# Mutating a minibinder against a Bacteroides nuclease-domain protein

The target was the Phage-Barnase-EndoU-ColicinE5/D-RelE like nuclease 2 domain-containing protein from Bacteroides.

Target sequence: MELEDLDDLFEYLDIDNPTKDQLYKMYGIYLNDFVSSTLYFEGRKVTVNNVLVRDKRDGYFMKKQKSFDHIVTRENKYSGKRQYDRDRANKIHWVKVIIENSKSPLIRRFEKVDEDGNNNILLWYQDKSYIVILREKQPDLFLVTGYCVDATEEGRFKSEYEAYQNKKTSLRR

Starting binder sequence: NEEEEDLKLIRKIAEYIAKRASNPSEAYENYRDYIKEHPEIAKKFKEDPELLFKFFQILEDLLD

Modelled complex:
């Protein structure tokens, strides 16, 4: 699948009440992409959090890997609890495609240190407003998340990308 | 009946993998080794995410 062909998985998705087939497809894609094989970024293994969590809201007592749950949810600012996010769930298959095609000029690759001191690699598909975040955990990388970039974040990421590029250019002279 | 055969197949595979694992992380390693050795199964799971989902539900229940 090409970066330019990336689109939503489902035309209609009620993320609070997905059909059984939709849930199977979303998690099955995650398992195929991150568990059935080893994914690499720049020669380093990309790992996931395979701790199992249960979500009683899906109507089945289904266990899911925590990294899947984290990709398809986002934190509610007021409750601090995670809630399903339709747009994130609909793009679960984007994460692997972006990682594997990260050398494309469509992907803005930059690095930053987060508030906790972690060294993160950001793979920003700017034209489609999506970002994948990998964290350095020697010798491997850890898939932190993938999510849709909103308008307030786009300006910040653009500034961070440009600062990163300028730093690299000045070091070369 | 094809569905019944698929369910028997994935249960057999899950039992084989779980029997050789002392913990969940080892089971996932055994799973990756298994599909590497059995490309026909890897293809089947790639083409049928629902079947892969059912396989992992069985495998993870066996690991509890």

All structures were computed rather than measured, so every effect on binding is a prediction.

## 1. E60D

E60D, in binder helix 4, was predicted to bind about as well as the starting design, which remained the incumbent. Glutamate and the shorter aspartate both rested against target L52, suggesting that this contact did not need the extra reach.

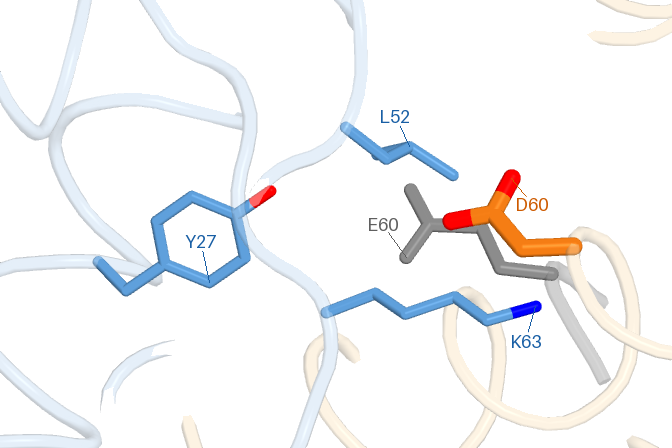
E60D near target Y27, L52 and K63, with the old side chain in gray, the new one in orange and target residues in blue. Each close-up shows one of several predicted models, with close polar atoms joined by dashes; the description keeps to bonds found in a majority of the models.

## 2. E50I

With E50I in helix 4, the binder was predicted to bind far better, and this mutant became the incumbent. The glutamate had touched target Y24 while holding its negative charge near target D21. Isoleucine nestled against target D21, Y24 and K25, and binder P49 gained contact with target I29. Replacing charge repulsion with a snug nonpolar fit probably explained the gain.

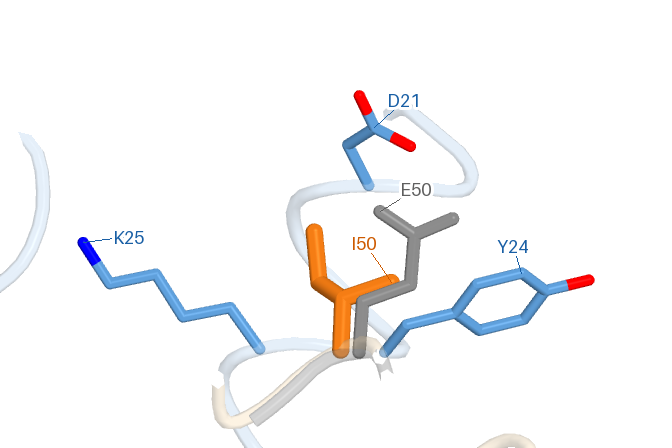
E50I beside target D21, Y24 and K25.

## 3. F53W

The helix 4 mutant F53W was predicted to bind far worse than the incumbent and was dropped. Either ring met target Y24, Y27 and M62, but binder R32 lost contact with target V35 and S37. The larger ring may have fitted this patch poorly.

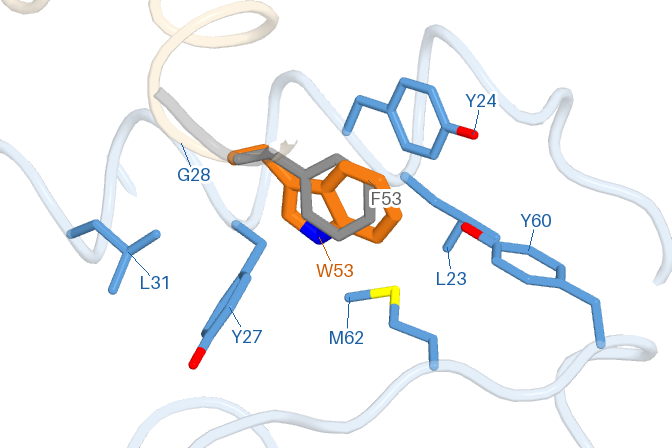
F53W among target residues including Y24, Y27 and M62.

## 4. D64A

D64A, at the binder's C-terminus, left predicted binding about the same, and the incumbent stayed. Aspartate had formed a salt bridge with target K63, which alanine only grazed, and binder I35 also lost contact with target S36. The terminal charge pair apparently contributed little.

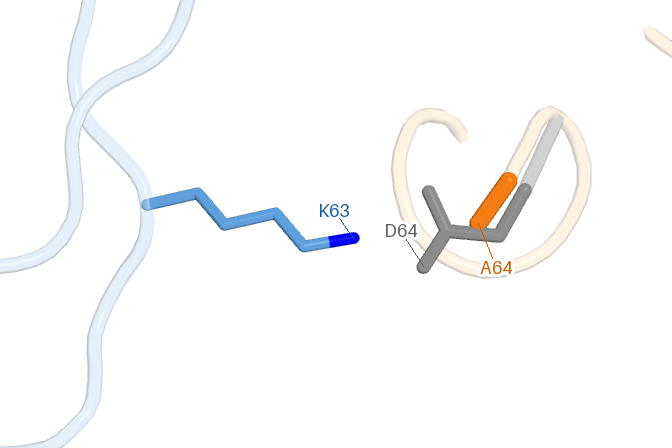
D64A next to target K63.

## 5. F45L

F45L, in helix 3, gave a mutant predicted to bind much worse, so it was set aside. Binder F45 had made a backbone hydrogen bond to target N32, whereas leucine scarcely reached that residue. Since leucine has the same backbone atoms, the phenyl ring may have helped position this part of the binder.

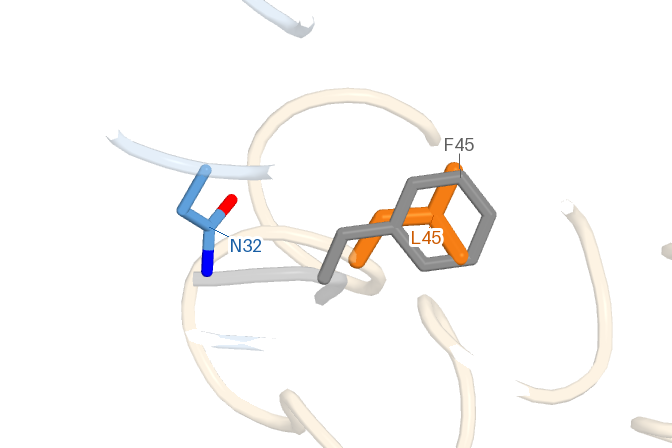
F45L with target N32.

## 6. P49Q

Carrying P49Q in helix 4, the binder was predicted to bind far worse, and proline was retained. Both residues lay against target K25, G28 and I29, and binder L52 even gained contact with target G28. These contacts did not explain the loss, though proline's rigidity may have mattered.

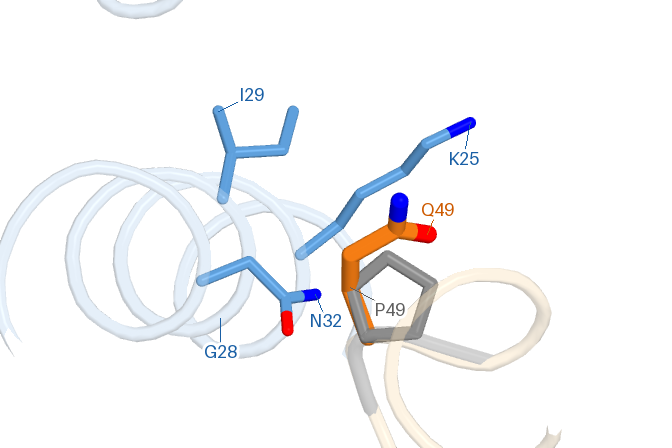
P49Q alongside target K25, G28, I29 and N32.

## 7. D61E

Predicted binding was essentially unchanged by D61E in helix 4, and the mutation was not kept. The aspartate's salt bridge with target K63 disappeared, and glutamate found no lasting partner on the target. This bridge also seemed dispensable, as charge pairs exposed to water often are.

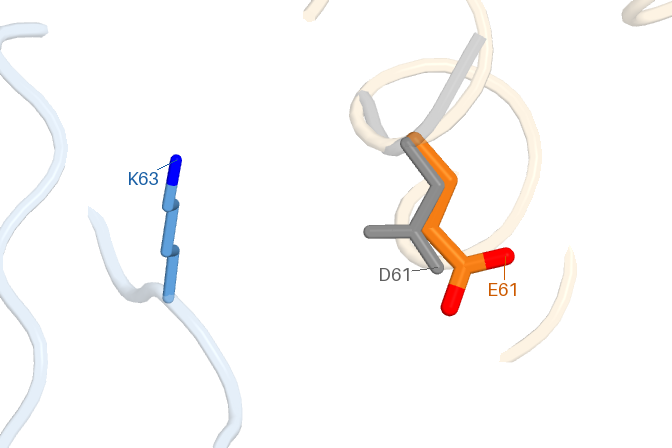
D61E near target K63.

## 8. Y28W

The Y28W mutant, altered in helix 2, was predicted to bind worse and was discarded. Tyrosine had leaned on target N50, but tryptophan made no consistent target contact. Binder I35 also parted from target S36, and binder D61 from target K63. The bulkier ring perhaps could not settle where tyrosine had.

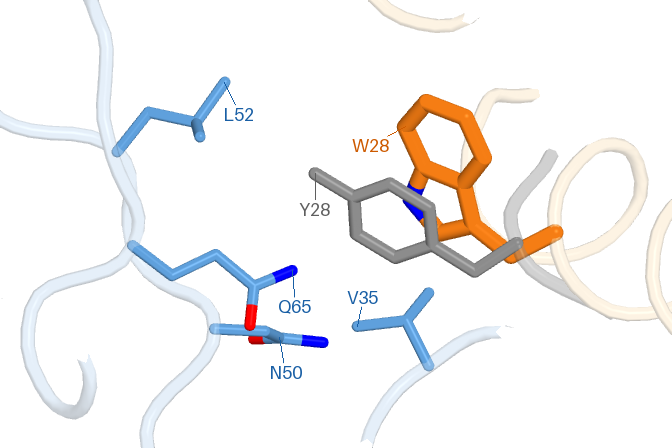
Y28W with target V35, N50, L52 and Q65.

## 9. F53P

F53P was predicted to bind worse, leaving the incumbent in place. Proline still touched target Y24 and Y27 but exchanged target M62 for G28, while binder K54 reached target Y24 and binder Q57 reached target M62. Binder F45 lost its hydrogen bond to target N32, and binder P49 its contact with target I29. Removing the aromatic ring and placing proline within a helix plausibly shifted the fit.

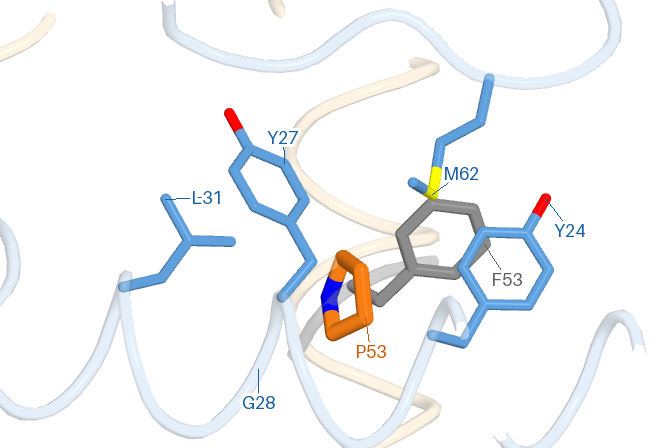
F53P among target Y24, Y27, G28, L31 and M62.

## 10. I50W

With I50W, the design was predicted to bind far worse, so isoleucine stayed. Tryptophan held on to target Y24 but lost target D21 and K25, and binder P49 drew away from target I29. Removing the original negative charge was apparently not enough: the site also seemed to need a compact shape.

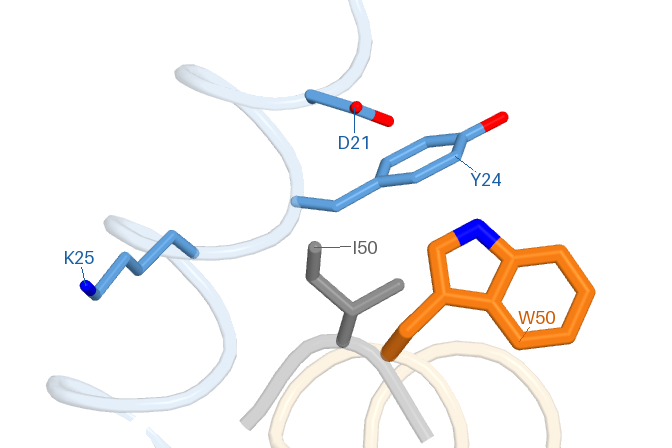
I50W beside target D21, Y24 and K25.

## 11. D64E

The D64E mutant was predicted to bind about as well as the incumbent and did not replace it. Glutamate preserved the salt bridge to target K63 and added one to target R54. Together with D64A, this suggested that charge pairing at the binder's tip had little influence.

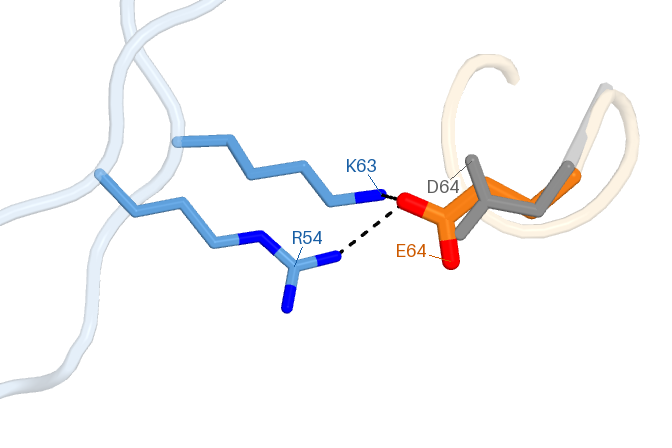
D64E near target R54 and K63.

## 12. P24Q

P24Q, in helix 2, was predicted to bind far better and joined E50I in a new incumbent. Proline had made no persistent target contact. Glutamine hydrogen-bonded to the backbone of target N50 and lay against target L52. This foothold, made by a long side chain with a polar tip, apparently outweighed the contacts lost between binder Y28 and target N50 and between binder R32 and target S37.

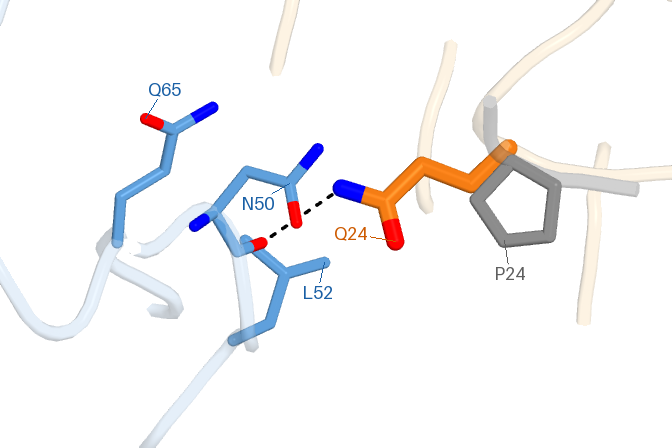
P24Q with target N50, L52 and Q65.

## 13. F56M

Adding F56M in helix 4 produced a mutant predicted to bind better, which became the incumbent. Phenylalanine had touched target L31 and V35, while methionine touched only L31. However, binder Y28, Y31 and R32 gained contact with target N50, V35 and S37, respectively. The slimmer, more flexible side chain may have let helix 2 settle against the target.

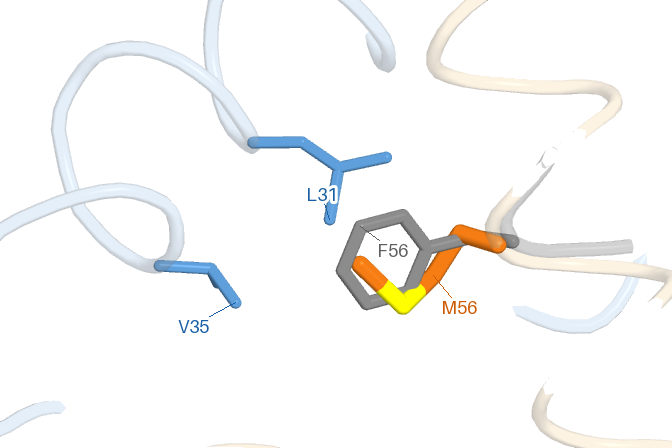
F56M next to target L31 and V35.

## 14. Y31A

After Y31A in helix 2, the binder was predicted to bind worse, and tyrosine was kept. It had covered target V35 and S36 and hydrogen-bonded to S36, whereas alanine maintained no target contact. Binder Q57 also lost its hydrogen bond to the backbone of target K63. Binder L52 and M56 picked up contact with target S36, seemingly without making up for the missing ring and hydroxyl.

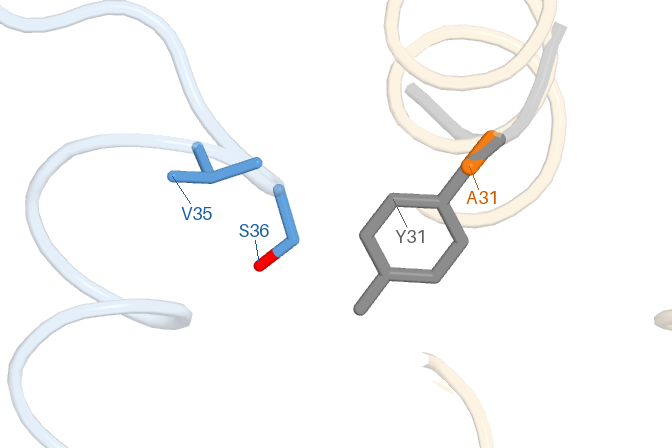
Y31A beside target V35 and S36.

## 15. F53W

F53W, now made alongside P24Q and F56M, was again predicted to bind far worse and was rejected. Tryptophan met target Y24, Y27 and M62 just as phenylalanine had, so the contacts offered no explanation. Binder R32 lost nothing this time, which argued against its earlier losses being the whole cause.

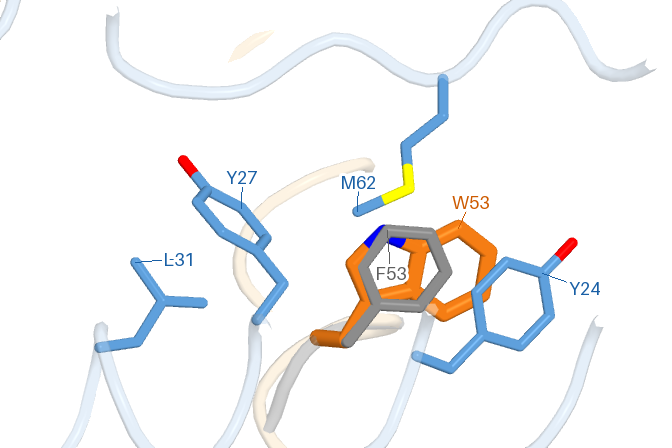
F53W with target Y24, Y27, L31 and M62.

## 16. F45H

The F45H mutant was predicted to bind much worse, and the incumbent stood. Histidine preserved the backbone hydrogen bond to target N32, but binder Y31 and R32 lost contact with target V35, and Y31 lost its hydrogen bond to target S36. Read with F45L, this suggested that the large, nonpolar ring supported the binder's arrangement beyond the backbone bond alone.

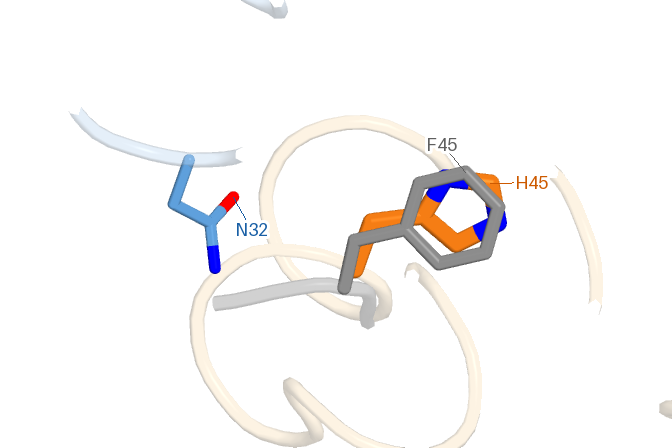
F45H near target N32.

## The best design and what the target favored

The best design combined P24Q, E50I and F56M. It was predicted to bind far better than the start, with a confidently modeled interface.

Final binder sequence: NEEEEDLKLIRKIAEYIAKRASNQSEAYENYRDYIKEHPEIAKKFKEDPILLFKFMQILEDLLD

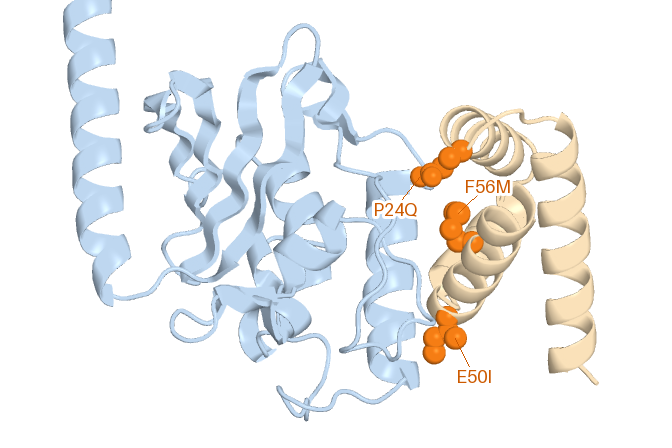
The final complex, with the target in pale blue, the binder in pale orange and the side chains changed by P24Q, E50I and F56M as orange spheres.

Along binder helix 4, the predictions favored closely fitted nonpolar side chains: rigid P49 against target G28 and I29, compact I50 against target D21, Y24 and K25, aromatic F53 against target Y24, Y27 and M62, and flexible M56 against target L31. In helix 3, they preferred phenylalanine at position 45, beside target N32.

In binder helix 2, they favored side chains that combined surface contact with hydrogen bonding: Q24 reaching the backbone of target N50, Y28 meeting target N50 and Q65, and Y31 engaging target V35 and S36 alongside binder R32.

Changes to the binder's acidic positions 60, 61 and 64 made little predicted difference. The predictions favored avoiding a negative charge beside target D21, tryptophan at binder positions 28, 50 or 53, proline at 53, and the loss of binder Y31, F45 or P49.